The target is the UEV domain of ubiquitin-conjugating enzyme E2 variant 3 from Danio rerio.

Target sequence: DVNSEPVKKVLSKYKFRDVAVEELQKVYRVYPDMKIMAGTYTSSDSLQKDLLKLVGNIPVVYQGRSYNIPILLWLLDSFPFTPPICYLRPTSSMVIREGKHVDSKGRIHLPALHNWDHPKSSVNALLAEMIGKFEEEPPLGTKS

Starting nanobody sequence: DVQLVESGGGLVQAGGSLRLSCAASGFTLSNYIMYWGRQAPGKGREWVSFINKGSGYTAYASSVKGRFTISRDNAKNTLYLQMNNLKPEDTALYYCAKLDLTDDGSSDSWGQGTQVTVSS

Modelled complex:
């Protein structure tokens, strides 16, 4: 909820907050079950930052069956001009299938993330590409 | 060496206009997100306007939309901010910034700024 006190506090630190809010509204129109939350992100140099994250599921169809793939998108303080940092969120019954677009820690890599250029790049376009790639190569399996 | 040198500030009456310039050296301006920010006395920095790399897509903070226009001249490697219908609350140190994107975030390179003072 964009209006919750923890989210409002963190959002006030975003450099381009007006543009970020517009982008998040577009995401919600297409993916109404995505939730915006505040959290603590630990960067590669072990520094912690309070950032916003989008948490939810994306629908993937594989071999005629529909699956909900849980994901988490960290929004850096220059969002939407920086790409989100994207992770899978496997449940206890799931295992990560490392592949072309997913590393062993569940970080997601896609051409859209590496060629990010707002507004040609958008979170909705990113999620559509993610769905397409995951339909070709599912990123999660069931723990046996 | 990246350098950003702002000019064009000054004292102006409310309702007046100013055009700020930011001469860039050490990099090609159109390859980066560039923006104008400002800092009023005793306040934090706030963004005013940006222009995206390549395409030149522009956006504005709500407080200046319709009054300010960002542009660039790639041949002169110079960024501009046309400020119309200035108000006393626009009084601030105005600076241009180059936004560098990294894997874990972004970092900014700033000019030293040019003072704009709007009197009533």
């Amino acid at each position: 909820d964009v209006n919750s006190e923890p989210v409002k506090k963190v959002l006030s630190k975003y450099k381009f907050r007006d543009v970020a809010v517009e982008e998040l509204q577009k995401v919600y129109r297409v993916y109404p079950d995505m939730k915006i939350m505040a959290g603590t992100y630990t960067s590669s140099d072990s520094l912690q930052k309070d950032l916003l994250k989008l948490v939810g599921n994306i629908p993937v169809v594989y071999q005629g069956r529909s699956y909900n793939i849980p994901i988490l998108l960290w929004l850096l303080d220059s969002f939407p001009f920086t790409p989100p940092i994207c992770y899978l969120r496997p449940t206890s019954s799931m295992v990560i299938r490392e592949g072309k677009h997913v590393d062993s820690k569940g970080r997601i890599h896609l051409p859209a993330l590496h060629n990010w250029d707002h507004p040609k790049s958008s979170v909705n376009a990113l999620l559509a590409e993610m769905i397409g790639k995951f339909e070709e190569e599912p990123p999660l399996g069931t723990k046996s | 060496d990246v350098q950003l040198v702002e000019s064009g500030g000054g004292l102006v009456q409310a309702g007046g206009s100013l055009r700020l310039s930011c001469a860039a050296s050490g990099f090609t301006l159109s390859n980066y997100i560039m923006y104008w920010g400002r800092q009023a006395p005793g306040k934090g920095r706030e963004w005013v306007s940006f222009i995206n790399k390549g395409s030149g897509y522009t956006a504005y903070a709500s407080s200046v939309k319709g009054r300010f226009t960002i542009s660039r001249d790639n041949a002169k490697n110079t960024l501009y901010l046309q400020m119309n219908n200035l108000k006393p609350e626009d009084t601030a140190l105005y600076y241009c910034a180059k936004l560098d994107l990294t894997d874990d975030g972004s970092s900014d390179s700033w000019g030293q700024g040019t003072q704009v003072t709007v009197s009533s």

Every structure and every effect on binding described here is computed, not measured.

The first step puts isoleucine in place of Tyr57 in the nanobody's CDR2 (numbering runs sequentially along each chain), and the design ranks worse than the parent sequence, the best design so far. Tyr57 rests against the target's Pro119, while the variant has no reliably predicted pose. Aromatic rings stack well on proline, and a branched aliphatic side chain probably cannot supply the same flat surface.

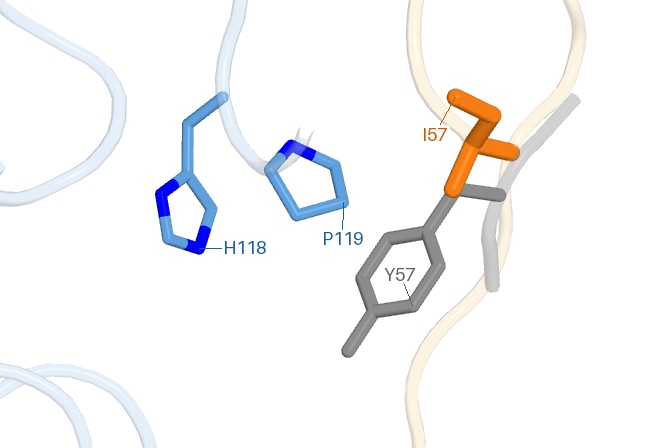
Isoleucine in place of Tyr57 near target His118 and Pro119, with the old side chain gray, the new one orange and target residues blue. Dashes in these pictures mark polar contacts in a single prediction; only those that persist from model to model count as bonds in the text.

Next come two CDR1 edits, tryptophan in place of both Ile33 and Tyr35, which together are predicted to diminish binding. In the parent sequence, Ile33 lies against target Phe81 and Tyr35 against target Phe16. The variant cannot be placed with confidence. Two large indole rings may crowd these phenylalanines, though either edit alone could be responsible.

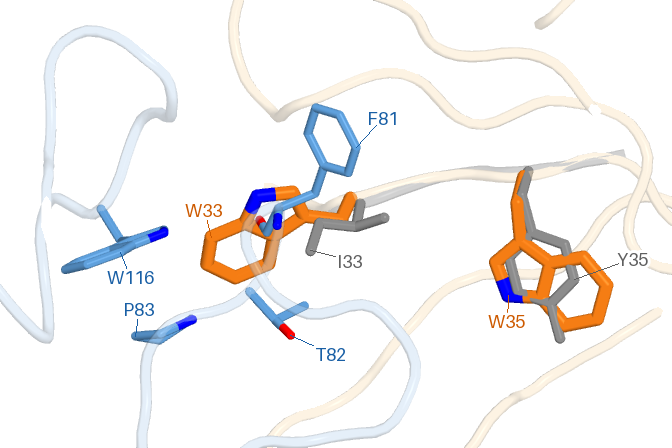
Tryptophan in place of Ile33 and Tyr35, with the old binder laid onto the new pose, near target Phe81, Thr82, Pro83 and Trp116.

With leucine in place of Ser106 in CDR3, the design ranks worse. The serine hydrogen-bonds to target Ser78, which a leucine side chain cannot do, and the modelled pose becomes uncertain. This part of the target seems to prefer a polar partner.

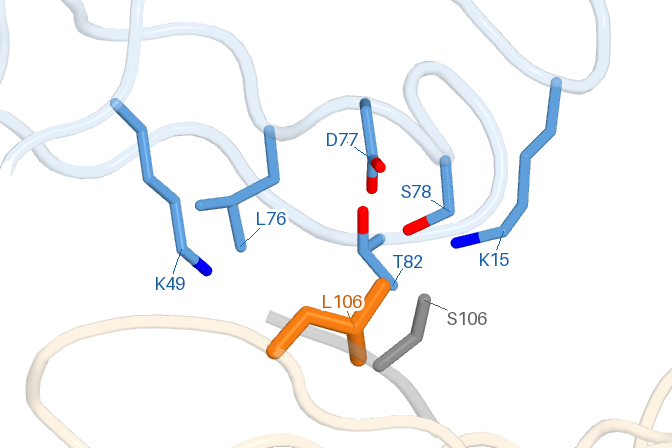
Leucine in place of Ser106, near target Lys15, Lys49, Leu76, Asp77, Ser78 and Thr82.

Threonine in place of Leu99 in CDR3 leaves the ranking about the same, so the parent sequence stays. Leucine's packing against target Phe16 gives way to glancing contact with target Lys15 and Ser78. Elsewhere, binder Tyr57 gains contact with target Phe81 and His118, while binder Ser106 loses its hydrogen bond to target Ser78. These and other shifts may offset one another.

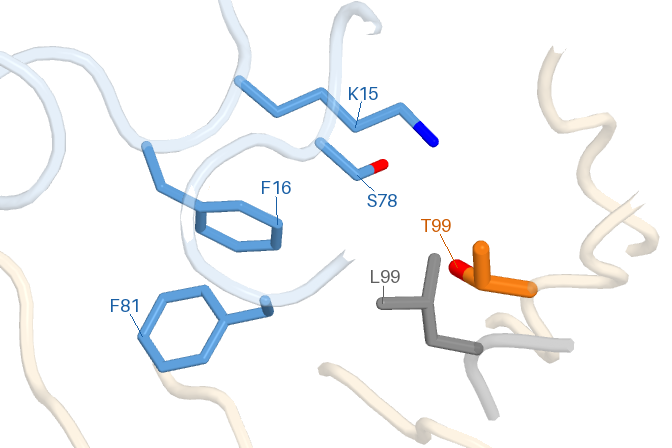
Threonine in place of Leu99, near target Lys15, Phe16, Ser78 and Phe81.

Glutamate in place of Asp108 in CDR3 is predicted to diminish binding. The aspartate forms a salt bridge with target Lys15, and no dependable pose emerges for the variant. Because the charge is unchanged, geometry is the likely cause: an extra methylene can carry a carboxylate past its best position.

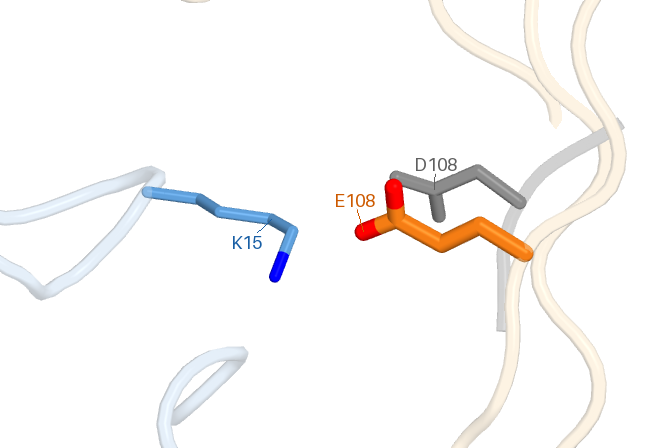
Glutamate in place of Asp108, near target Lys15.

The next step combines valine in place of Lys53 in CDR2 with aspartate in place of Ser106 in CDR3. It ranks about level with the parent sequence and is not kept. Lys53 only grazes target Trp116, and valine makes no lasting contact. Asp106 retains the hydrogen bond to target Ser78, meets target Leu76 and forms a salt bridge with target Lys49, but it also sits near the like charge of target Asp77. That repulsion, along with losses such as the hydrogen bond from binder Asp104 to target Tyr41, may cancel the gains.

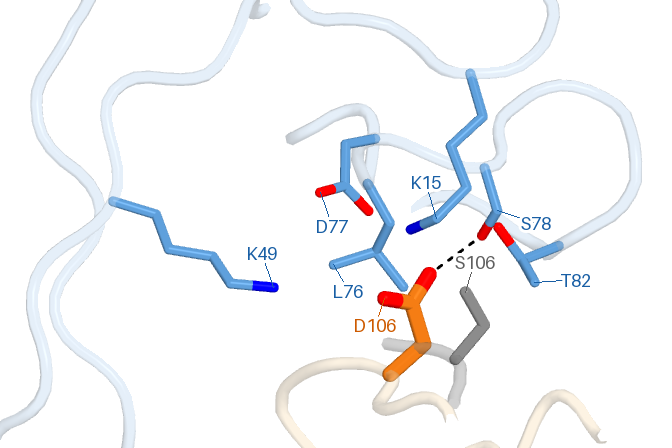
Aspartate in place of Ser106, near target Lys15, Lys49, Leu76, Asp77, Ser78 and Thr82.

Threonine in place of Ser107 in CDR3 makes little difference to predicted binding, and the parent sequence stands. Neither side chain holds a steady contact with the target. Other positions adjust: binder Ser106 gains a hydrogen bond to target Lys15, binder Asp104 settles against target Tyr41, and target Phe81 trades binder Ile33 for Tyr57, with no evident net benefit.

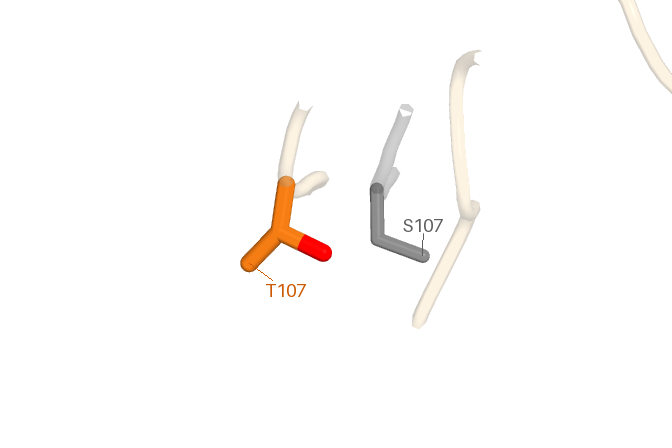
Threonine in place of Ser107, with no target residue close enough to be drawn.

A design with serine in place of Asp104 in CDR3 ranks worse. The aspartate hydrogen-bonds to target Tyr41 and to both the side chain and backbone of target Ser44, while lying against target Ser43. With serine, the complex is no longer confidently predicted. A short, neutral hydroxyl probably cannot sustain the network that a carboxylate organizes.

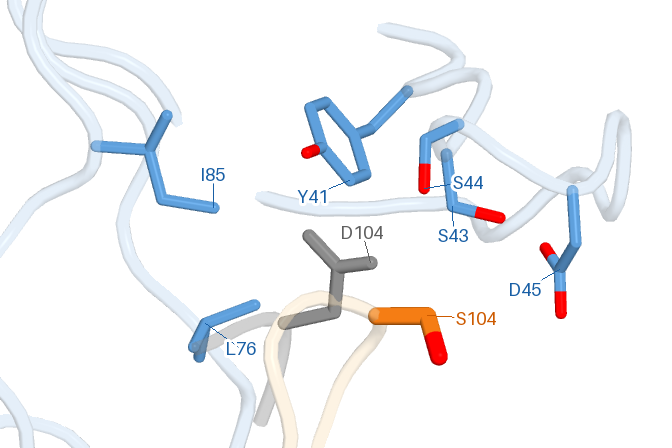
Serine in place of Asp104, near target Tyr41, Ser43, Ser44, Asp45, Leu76 and Ile85.

Putting tryptophan in place of Phe50 in CDR2 gives a design that ranks worse. Phe50 touches both Phe16 and Phe81 of the target, whereas the variant's placement is uncertain. The edit preserves aromatic character, which suggests that the larger ring is a poor fit for the space beside these two target residues.

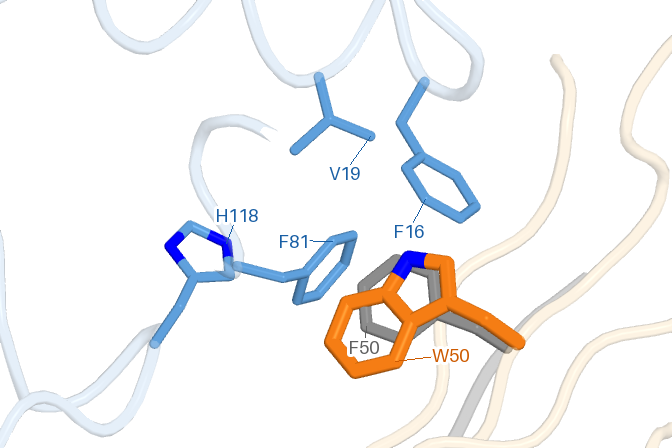
Tryptophan in place of Phe50, near target Phe16, Val19, Phe81 and His118.

Tryptophan in place of Lys53 in CDR2, paired with leucine in place of Gly105 in CDR3, is predicted to diminish binding. Both original residues only brush the target, Lys53 at Trp116 and Gly105 at Leu76 and Thr82. There is little direct contact to lose, and the variant's pose is too uncertain to show which edit does the harm.

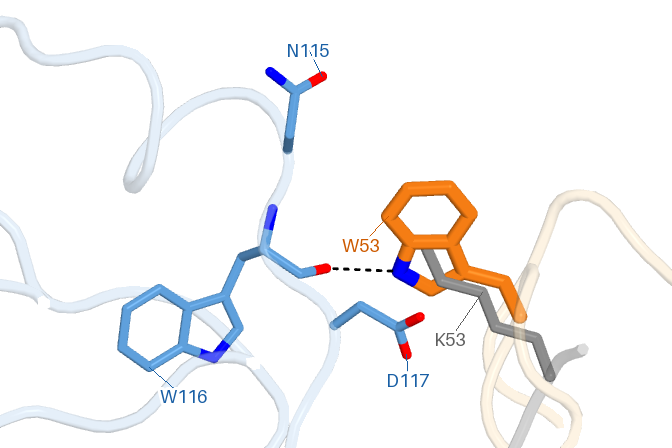
Tryptophan in place of Lys53, near target Asn115, Trp116 and Asp117.

On its own, leucine in place of Gly105 ranks worse, so this edit could be enough to account for the previous result. Glycine's light contact with target Leu76 and Thr82 gives way to a complex that cannot be reliably modelled. Leucine may fit poorly in this version of the loop, or disturb the hydrogen bonds of its neighbours Asp104 and Ser106, but the contacts do not settle the cause.

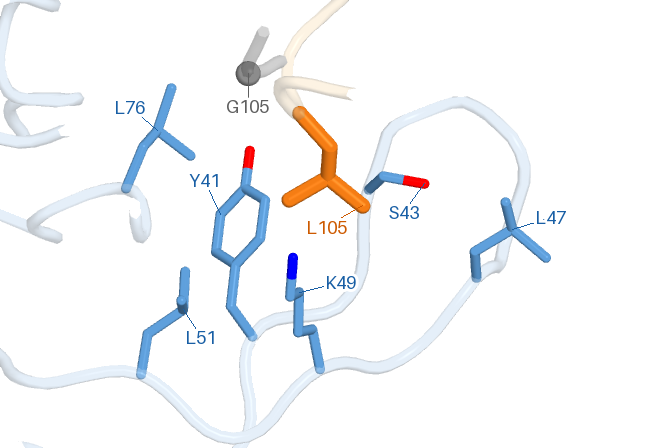
Leucine in place of Gly105, near target Tyr41, Ser43, Leu47, Lys49, Leu51 and Leu76.

The following step brings serine in place of Asn52 in CDR2 and isoleucine in place of Leu101 in CDR3. The ranking is essentially unchanged, and neither edit is kept. Asn52 hydrogen-bonds to target Asp117 and the backbone of target His118, both of which the shorter serine scarcely reaches. Isoleucine rests on target Thr82 as leucine does. New contacts elsewhere, including binder Ser55 against target Lys120 and a hydrogen bond from the backbone of binder Asp103 to target Arg107, may make up for the lost bonds.

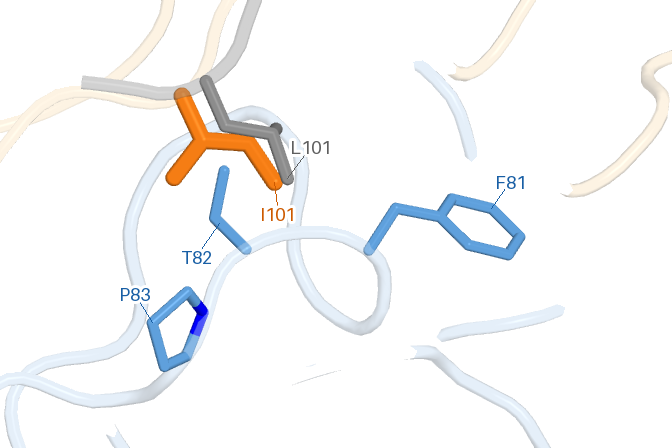
Isoleucine in place of Leu101, near target Phe81, Thr82 and Pro83.

Proline in place of Ser106 in CDR3 is predicted to diminish binding. The hydroxyl that bonds to target Ser78 is gone, and the variant finds no trustworthy pose. Proline also restricts the backbone and lacks an amide hydrogen, so the cost could come from loop shape as well as lost polarity.

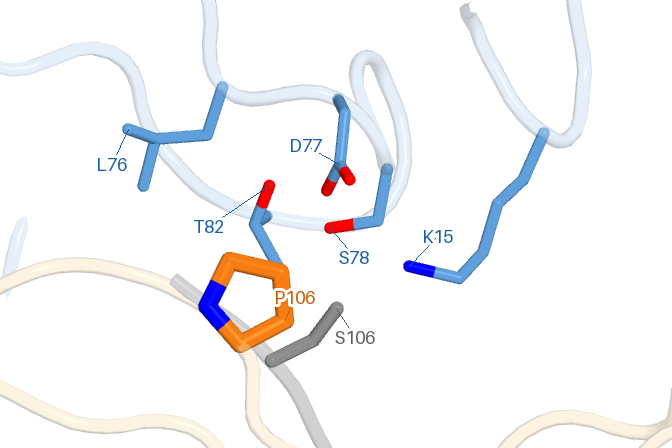
Proline in place of Ser106, near target Lys15, Leu76, Asp77, Ser78 and Thr82.

With glutamate in place of Leu99 in CDR3, the nanobody ranks worse. Leucine lies against target Phe16, while the glutamate's contacts cannot be assigned with confidence. Since the small, neutral threonine is tolerated here, losing leucine's packing is unlikely to be the whole reason. Partly burying a charge beside an aromatic ring is a more plausible cost.

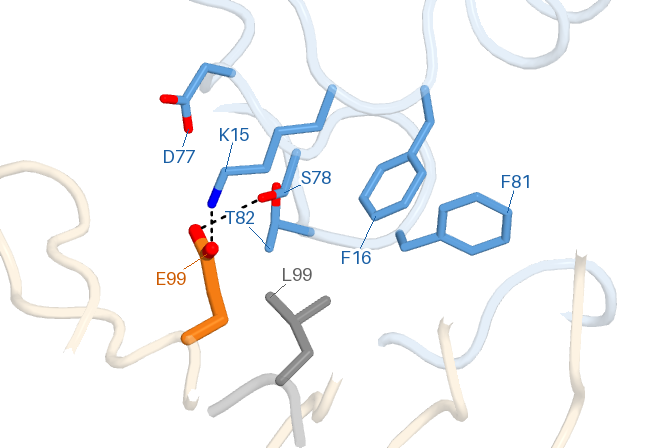
Glutamate in place of Leu99, near target Lys15, Phe16, Asp77, Ser78, Phe81 and Thr82.

Methionine in place of Tyr35 in CDR1 ranks far worse than the parent sequence. The tyrosine sits against target Phe16, and without it the predicted arrangement becomes unreliable. Methionine is hydrophobic but flexible, and it has neither a ring nor a hydroxyl, so this site appears to need something more specific than a nonpolar surface.

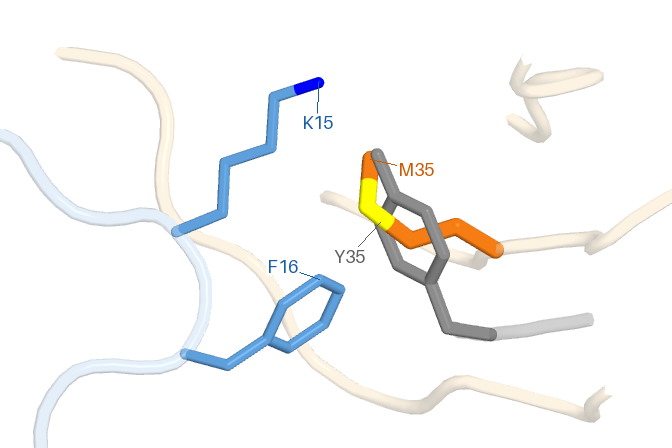
Methionine in place of Tyr35, near target Lys15 and Phe16.

Two adjacent CDR3 edits come next, isoleucine in place of Gly105 and glutamate in place of Ser106. The design ranks far better and becomes the parent sequence. Position 105 still touches the target only lightly, now at Ser43, Ser44 and Asp45. Where serine offers its hydrogen bond to target Ser78, Glu106 forms a salt bridge with target Lys15 and lies along target Leu76, Asp77 and Ser78. It also hydrogen-bonds to the target's backbone at Asp77 and Ser78 and to the side chains of Ser78 and Thr82. Elsewhere, framework Trp47 gains a hydrogen bond to target Asp18.

These gains apparently outweigh both the nearby negative charge of target Asp77 and the loss of binder Asp104's hydrogen bonds to target Tyr41 and Ser44. Glutamate's length may let it reach partners that aspartate misses. Neither edit is tested alone, however, so the credit belongs to the pair.

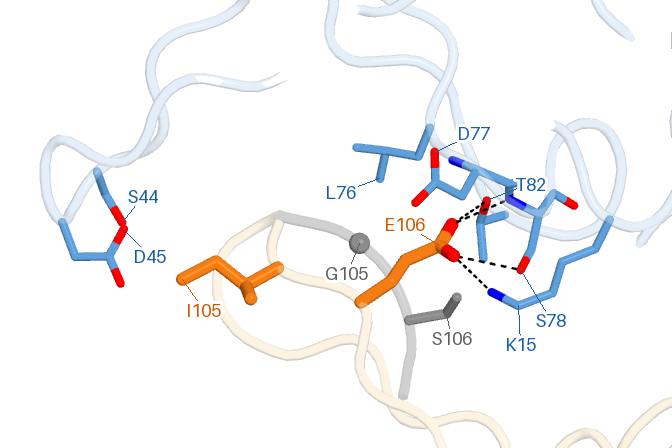
Glutamate in place of Ser106 and isoleucine in place of Gly105, near target Lys15, Ser44, Asp45, Leu76, Asp77, Ser78 and Thr82.

In this new parent sequence, threonine in place of Ser107 is predicted to boost binding, and the edit is carried forward. Neither residue has a lasting target contact, so the effect seems indirect. Binder Asp103 takes over from Asp104 in a salt bridge with target Arg107, while Asp104 packs against target Tyr41 and recovers its hydrogen bond to it. The branched threonine may favor a loop shape that suits the edited neighbours. The same edit is neutral in the starting design, which shows how much an outcome can depend on the surrounding sequence.

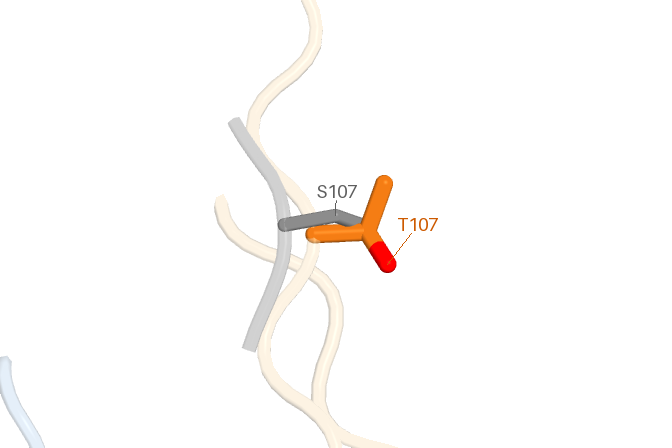
Threonine in place of Ser107, with no target residue near enough to appear.

With lysine in place of Gly54 in CDR2, the design ranks slightly better and becomes the parent sequence. Glycine has no persistent contact, and lysine just grazes target Asn115 and Asp117. A loose attraction to the aspartate could explain the small gain, although no salt bridge is seen.

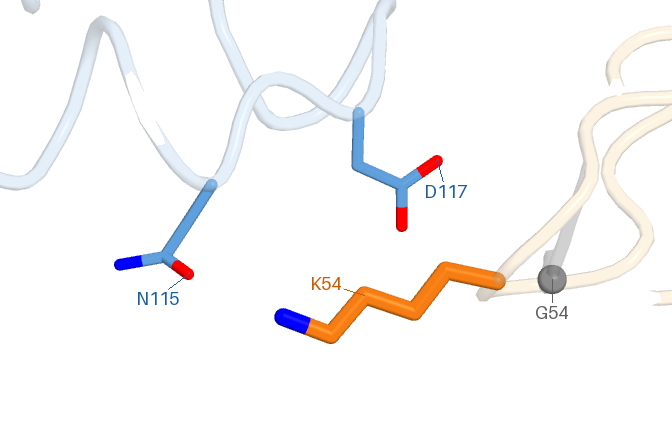
Lysine in place of Gly54, near target Asn115 and Asp117.

Serine in place of Asp104, now within the edited CDR3, is predicted to diminish binding and is not kept. The aspartate hydrogen-bonds to target Tyr41 and Ser44 and nestles against these residues and target Ser43 and Ile85. Serine retains only the Ile85 contact and adds a hydrogen bond to target Arg107, which loses its salt bridge with binder Asp103. Gains elsewhere do not appear to compensate. Serine fares worse in both settings, suggesting a lasting role for the carboxylate.

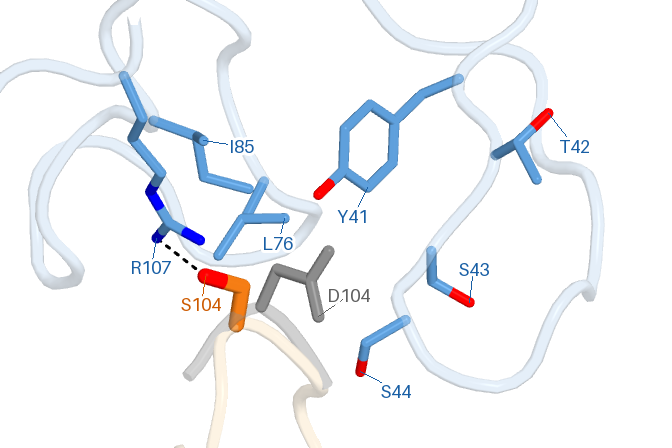
Serine in place of Asp104, near target Tyr41, Thr42, Ser43, Ser44, Leu76, Ile85 and Arg107.

The best design overall has lysine in place of Gly54, isoleucine in place of Gly105, glutamate in place of Ser106 and threonine in place of Ser107. It ranks far better than the starting nanobody, and its interface is confidently predicted.

Final nanobody sequence: DVQLVESGGGLVQAGGSLRLSCAASGFTLSNYIMYWGRQAPGKGREWVSFINKKSGYTAYASSVKGRFTISRDNAKNTLYLQMNNLKPEDTALYYCAKLDLTDDIETDSWGQGTQVTVSS

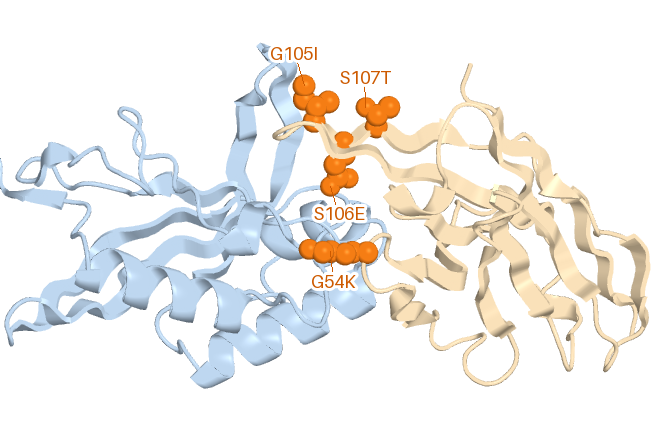
The whole final complex, with the target pale blue, the binder pale orange and the side chains that differ from the start as orange spheres.

Against this target, the predictions favor an acidic CDR3 with carboxylates of suitable reach. Binder Asp103 pairs with target Arg107, Asp104 bonds to target Tyr41 and Ser44, and Glu106 and Asp108 both engage target Lys15, with Glu106 also bonding along the target loop at Asp77 and Ser78. The longer acid is favored at position 106, in the company of Ile105 and Thr107, and the shorter one at position 108.

They also favor keeping the original nonpolar and aromatic contacts: binder Tyr35 and Trp47 on target Phe16, binder Ile33 and Phe50 on target Phe81, and binder Tyr57 on target Pro119. An aliphatic residue at position 101 covers target Thr82. Near target Asp117, binder Asn52 and Ser55 supply hydrogen bonds, and lysine at position 54 adds a slight predicted benefit.

The binder edits that the predictions disfavor are methionine at 35 above all, then isoleucine at 57, tryptophan at 50 or at 33 and 35 together, glutamate at 99 or 108, serine at 104, leucine at 105 in the original loop, and leucine or proline at 106.